# Nanobody design against a PIN family toxin

The target was a putative toxin-antitoxin system toxin component of the PIN family.

Target sequence: MIRAVIDTNIIISGLFWRGLPKQVFEAVIEGRFVALTSQALLDELYDALNQNKFAANFAAIEMTADRFMNRYGTIVEQVESSEVPFDVIRDPKDRAVLGCAIGGNADCIVSGDKDLLVLKSYEGIPILTAAQFLQRLEET

Starting nanobody, numbered sequentially along the chain: QVQLVESGGGLVQAEGSLRLSCLVSGDGFSNYPIGWYRQAPGKQREFVARIRDEDHIIYADSVRGRFTISKDNSKKTLYLQMGSLQPEDTAVYYCRLPPRDSYWGQGTQVTVSS

All structures and effects on binding described here were predicted by computer, and none was measured.

## CDR1 and CDR2 near target N105 and E80

The first variant carried P33D in CDR1 of the binder. Computed binding went down sharply relative to the starting design, which served as the initial baseline. P33 had rested against target G103 and N105, where a helix gives way to a loop. With aspartate there, the complex could not be modelled reliably, so no new contacts could be read. A charged group probably fitted poorly against a glycine, which offers little besides backbone, and the loss of proline's rigidity may have added to the cost.

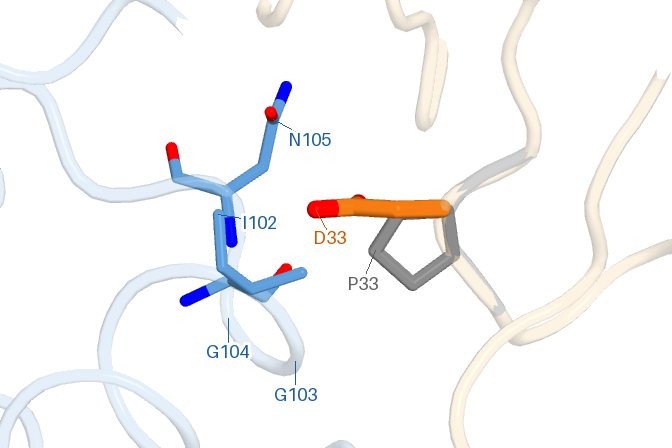
P33D, overlaid on the earlier design's pose, is shown near target G103 and N105, with the old side chain gray, the new one orange and target residues blue. Throughout, dashed lines are the polar contacts of just the one model drawn; the text counts only contacts that most of the models share.

H56T, in CDR2, was predicted to be very harmful. The binder's histidine had leaned on R3, in a strand of the target, while its backbone formed a hydrogen bond to target N105. The threonine variant had no dependable placement on the target. Threonine is polar, but it branches close to the backbone and has a short reach, so its shape may have been unsuitable.

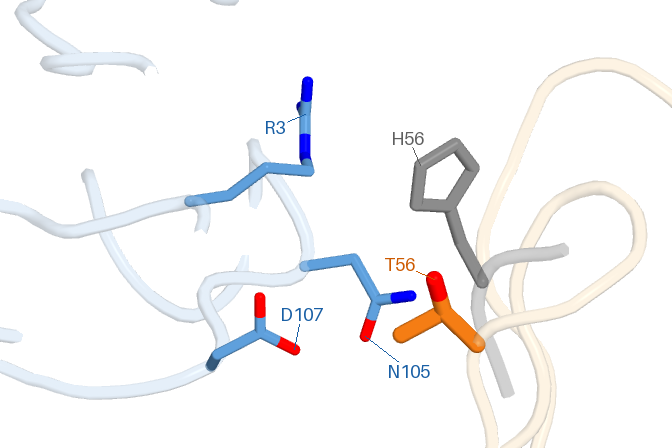
H56T is shown with target R3, N105 and D107.

With H56N at the same position, computed binding went up greatly. Asparagine kept the hydrogen bond from the binder's backbone to target N105, lay against that residue, and added hydrogen bonds to both its backbone and its side chain. An amide can donate and accept at once, which probably made it a good partner for another asparagine. Binder R52 took over the contact with target R3, while binder I58 drew away from N105. This variant became the baseline.

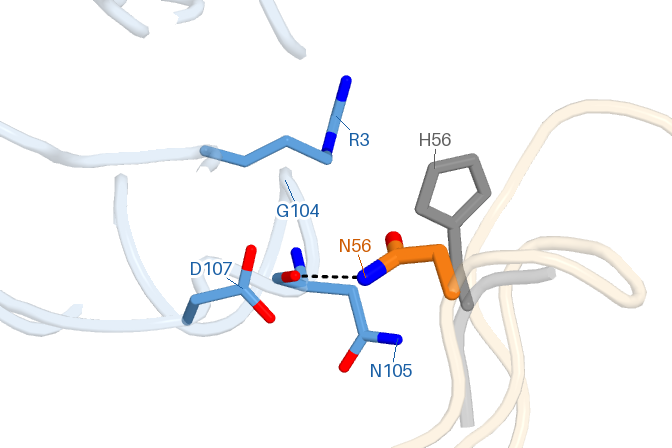
H56N is shown with target R3, G104, N105 and D107.

The CDR1 replacement Y32R was predicted to be harmful. The binder's tyrosine had both lain against target E80 and formed a hydrogen bond with it. Arginine could in principle pair with that glutamate, but here it made no lasting contact with the target. A fairly rigid side chain with a working interaction had apparently been exchanged for a flexible one that did not settle. The baseline kept Y32.

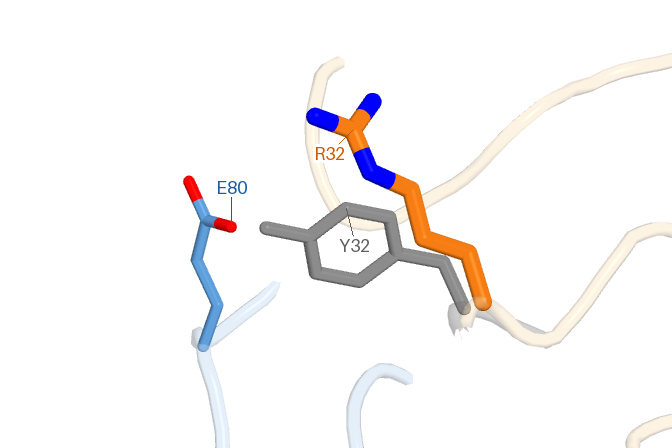
Y32R is shown with target E80.

N56R sent computed binding down steeply. The baseline's asparagine had been closely hydrogen bonded to target N105, whereas the arginine variant yielded no trustworthy arrangement of the two proteins. Arginine was probably too long to reproduce those short-range bonds, and it would also have brought a positive charge near target R3.

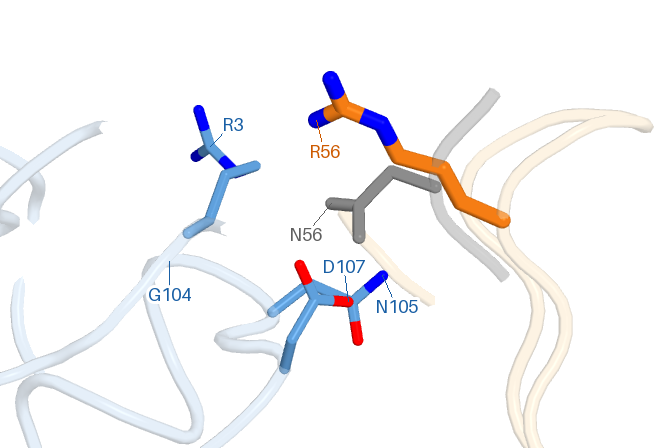
N56R is shown with target R3, N105 and D107.

P33V was also predicted to be harmful, although the complex could still be modelled. The binder's valine touched target N105 but lacked proline's contact with G103. Elsewhere, binder Y32 lost its hydrogen bond to target E80 and binder R52 lost its contact with N105, while binder R50 gained one with target I102. Since even a small nonpolar substitute unsettled its neighbours, the proline ring may have mattered both for its fit and for holding CDR1 in shape.

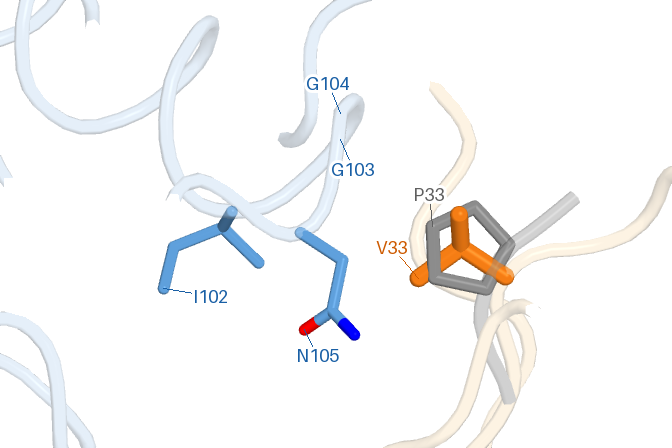
P33V is shown with target I102, G103 and N105.

Next came R52E+N56F, both in CDR2, and computed binding went far down. Binder R52 had lain against target R3 and N105, despite sharing the positive charge of R3, and N56 had been hydrogen bonded to N105. Glutamate might seem a better neighbour for R3, but the variant could not be positioned with any certainty. Phenylalanine cannot supply the hydrogen bonds of an amide, which offered one plausible explanation. The two replacements were made together, however, so the effect of the charge reversal itself remained unknown.

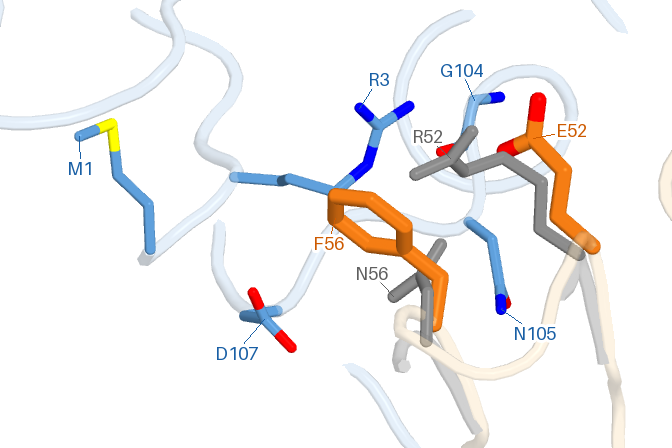
N56F and R52E, overlaid on the earlier design's pose, are shown near target R3, N105 and D107.

## CDR3 and the target loop from E80 to E83

In CDR3, D101L was predicted to be harmful. The binder's aspartate had touched target E83, placing two negative charges close together. Leucine removed that apparent conflict but found no stable contact of its own. One possible reading is that a hydrophobic side chain was poorly suited to this polar edge of the interface. Relieving a like-charge pairing was not enough to improve the prediction.

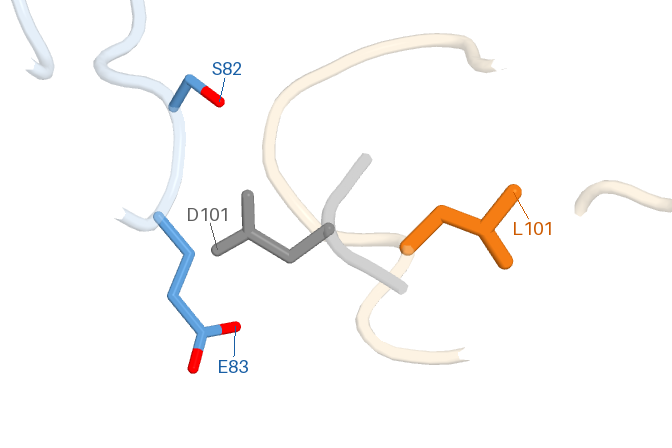
D101L is shown with target S82 and E83.

The variant R52I+P99K, spanning CDR2 and CDR3, brought computed binding down by a wide margin. Binder I52 retained the contact with target N105 but lost the one with R3. Binder P99 had rested on target E80, whereas lysine only grazed the loop from E80 to E83 and formed no salt bridge with either glutamate. In addition, the hydrogen bond from binder Y32 shifted from the side chain of E80 to its backbone, and binder N56 lost its bond to the backbone of N105. Both regions seemed to have loosened, and the loss could not be assigned to either replacement.

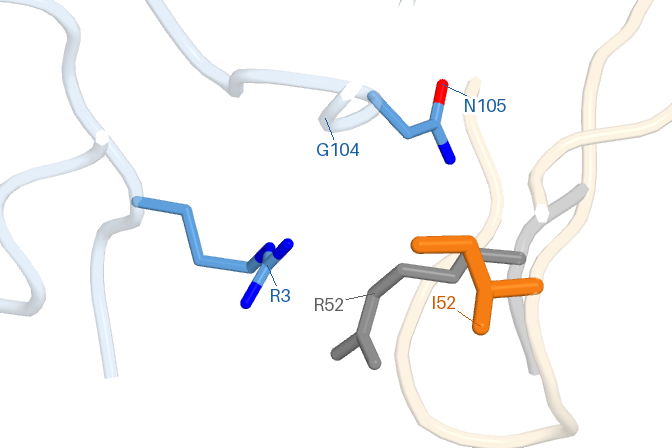
R52I is shown with target R3, G104 and N105.

Y32R+P99S was predicted to be helpful. Binder R32 now formed a salt bridge with target E80, in place of the tyrosine's hydrogen bond and close contact. Binder S99 gave up proline's contact with E80 and made a backbone-to-backbone hydrogen bond with target E83. Binder R100 made a similar bond with target S81, and binder P33 gained a contact with target G104.

Y32R alone had lowered computed binding from the same baseline, so the serine made the difference when arginine was present. Unlike proline, serine has a backbone NH and allows a wider range of conformations. It may have let CDR3 lie along the target loop while leaving E80 accessible to the arginine. P99S was never tested alone, and both replacements were carried into the new baseline.

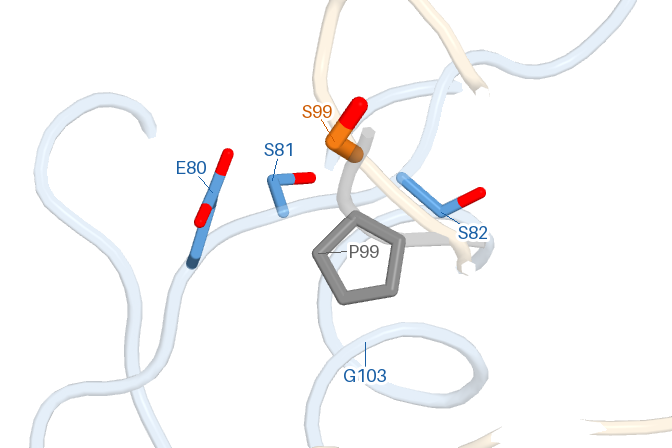
P99S is shown with target E80, S81 and S82.

## The flanks of CDR2 and CDR3

Computed binding went down with I58A. The isoleucine, at the end of the binder's CDR2, had covered target G124, while alanine made only glancing contact with G124 and N105. Because glycine has no side chain, its partner must supply the bulk needed to fill the space between the chains. Alanine was probably too small to do so, and the baseline kept I58.

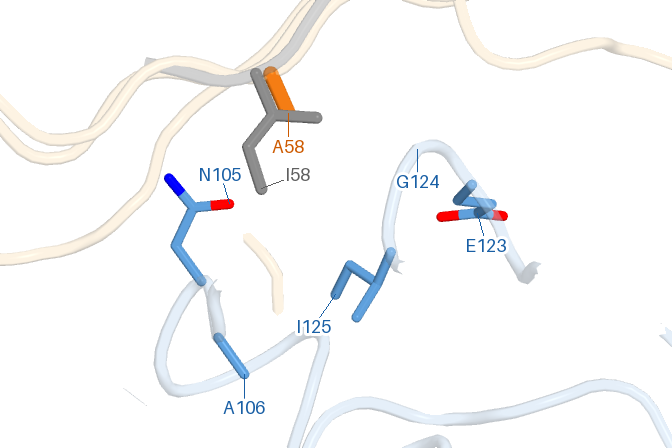
I58A is shown with target N105, E123 and G124.

The pair I51D+D101H was predicted to be harmful. Before and after the change, binder position 51 only brushed target N105, and position 101 only brushed target E83. The differences lay elsewhere: binder N56 lost a hydrogen bond to the side chain of N105, and P33 lost its contact with target G104. Binder S99 gained a hydrogen bond to target E80 and binder S102 came to touch E83, evidently without making up the loss. Position 51 usually points into a nanobody's core, so an aspartate there may have disturbed CDR2, although this variant did not separate the two replacements.

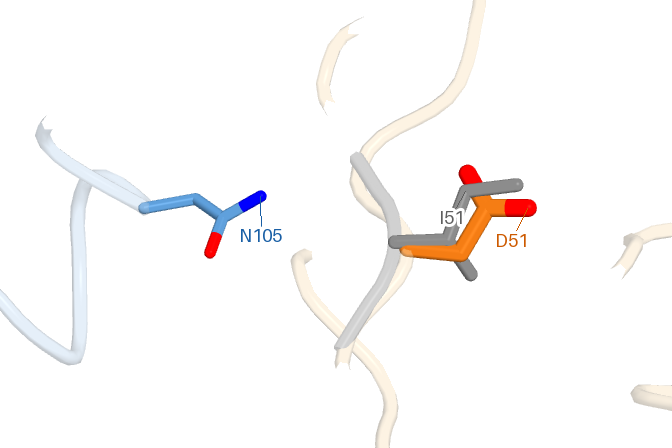
I51D is shown with target N105.

D101S was predicted to be harmless, leaving computed binding about level. In this baseline the binder's aspartate had only marginal contact with target E83, and the same was true of serine. The negative charge therefore seemed dispensable. Together with the earlier leucine result, this suggested that a small polar residue was adequate here. With no gain from the change, D101 stayed.

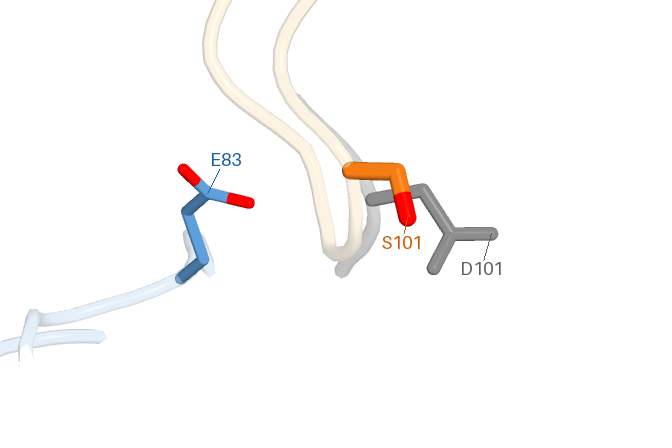
D101S is shown with target E83.

With P98I in CDR3, computed binding went up. The binder's proline had rested against I102 in the target helix, and isoleucine preserved this hydrophobic contact. The neighbouring hydrogen bonds rearranged: the backbone of binder S99 now bonded to target S82 instead of E83, and the backbone of binder R100 paired with that of E83 instead of S81. Binder P33 lost its contact with target G104. The larger nonpolar side chain may have fitted I102 better, or removing the proline may have let CDR3 align more comfortably with the target loop. P98I joined the baseline.

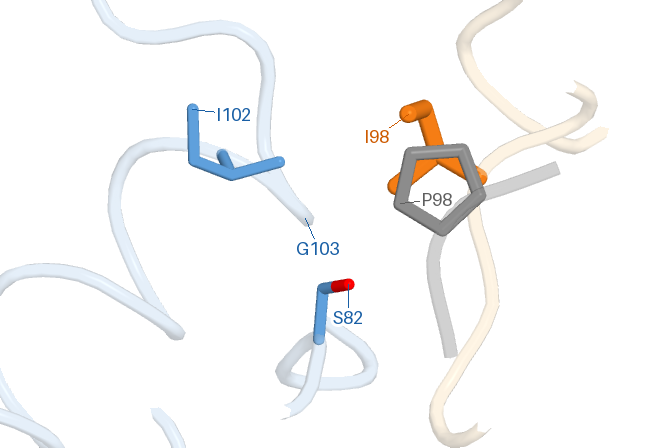
P98I is shown with target S82, I102 and G103.

## The surface around target N105 and E123

P33L+I58M was predicted to be severely harmful. Binder P33 had fitted against target G103 and N105, and I58 against target G124, but the variant gave no credible model of the complex. Both replacements were nonpolar, so hydrophobic character alone did not appear sufficient at these glycine surfaces. A poor fit for leucine would agree with the earlier results at position 33, though methionine could also have contributed.

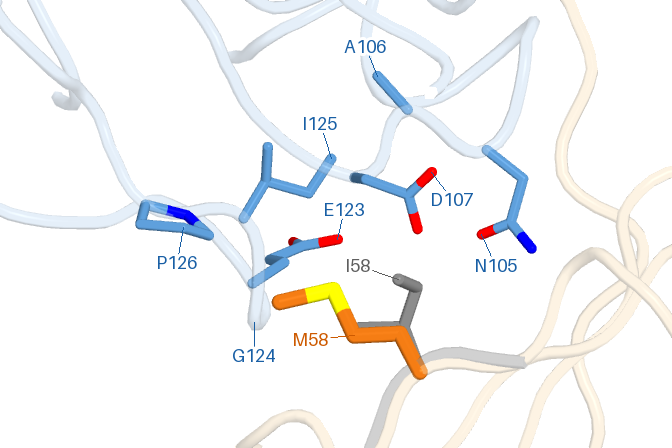
I58M, overlaid on the earlier design's pose, is shown near target N105, E123, G124 and I125.

For R32T+N56T, computed binding went down heavily. Binder T32 made no persistent contact where arginine had formed the salt bridge with target E80. Binder T56 scarcely reached target N105 and lacked the asparagine's hydrogen bonds. Binder P33 also lost its contact with target G103, and R52 its contact with target R3. Polar interactions had vanished at both replaced positions, so neither could be singled out, although the result was consistent with the earlier prediction for threonine at position 56.

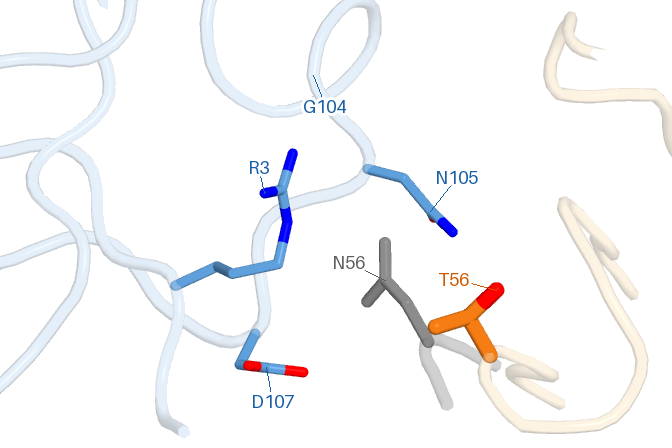
N56T is shown with target R3, G104 and N105.

R50Y, in CDR2, was predicted to do great harm. The binder's arginine had linked two target loops, lying against N105 and forming hydrogen bonds both to it and to the backbone of E123. With tyrosine, the binder's placement became too uncertain to interpret. A rigid ring with a single hydroxyl probably could not replace a long, flexible side chain able to donate hydrogen bonds in several directions.

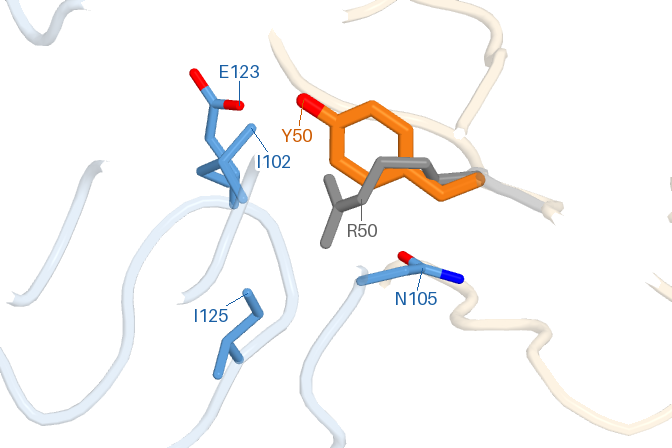
R50Y, overlaid on the earlier design's pose, is shown near target I102, N105 and E123.

## The interface as a whole

The best design carried Y32R+H56N+P98I+P99S. Its computed binding was far above that of the starting nanobody, and its interface was modelled with confidence.

Final nanobody sequence: QVQLVESGGGLVQAEGSLRLSCLVSGDGFSNRPIGWYRQAPGKQREFVARIRDEDNIIYADSVRGRFTISKDNSKKTLYLQMGSLQPEDTAVYYCRLISRDSYWGQGTQVTVSS

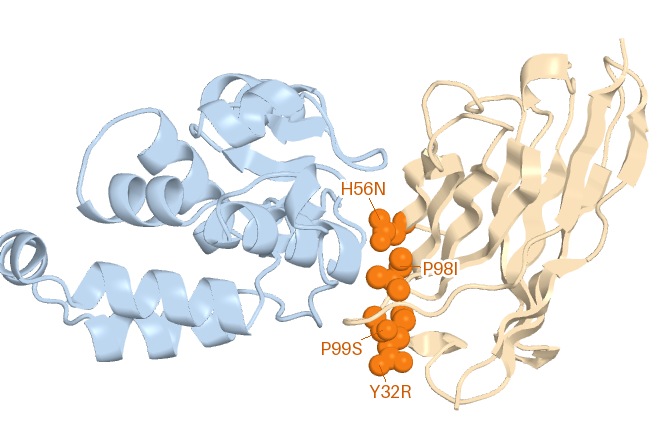
The final complex is shown with the target pale blue, the binder pale orange and the side chains that differ from the start as orange spheres.

The predictions favored a binder that surrounded target N105 with well-matched hydrogen bonding groups, chiefly a compact asparagine at position 56 and an arginine at position 50 that also reached the backbone of target E123. Proline at binder position 33 suited target G103 and N105, and isoleucine at position 58 supplied the bulk to cover target G124. Binder R52 lay against target R3 and N105, while Y37, F47 and R96 contacted target E123, but none of these four was tested individually.

On the other side of the interface, the predictions favored hydrophobic isoleucine at binder position 98 against target I102, followed by serine at 99, with the CDR3 backbone hydrogen bonded to target S82 and E83. Arginine at binder position 32 paired with target E80 when accompanied by that serine, and position 101 accepted either aspartate or serine.

The predictions argued against replacing P33, shrinking I58, putting tyrosine at 50, using threonine or arginine at 56, or placing leucine at 101. They also gave no support to choosing residues by charge alone, since the modelled interface tolerated like charges near target R3 and E83, and an opposite charge near E80 helped only in a suitable setting.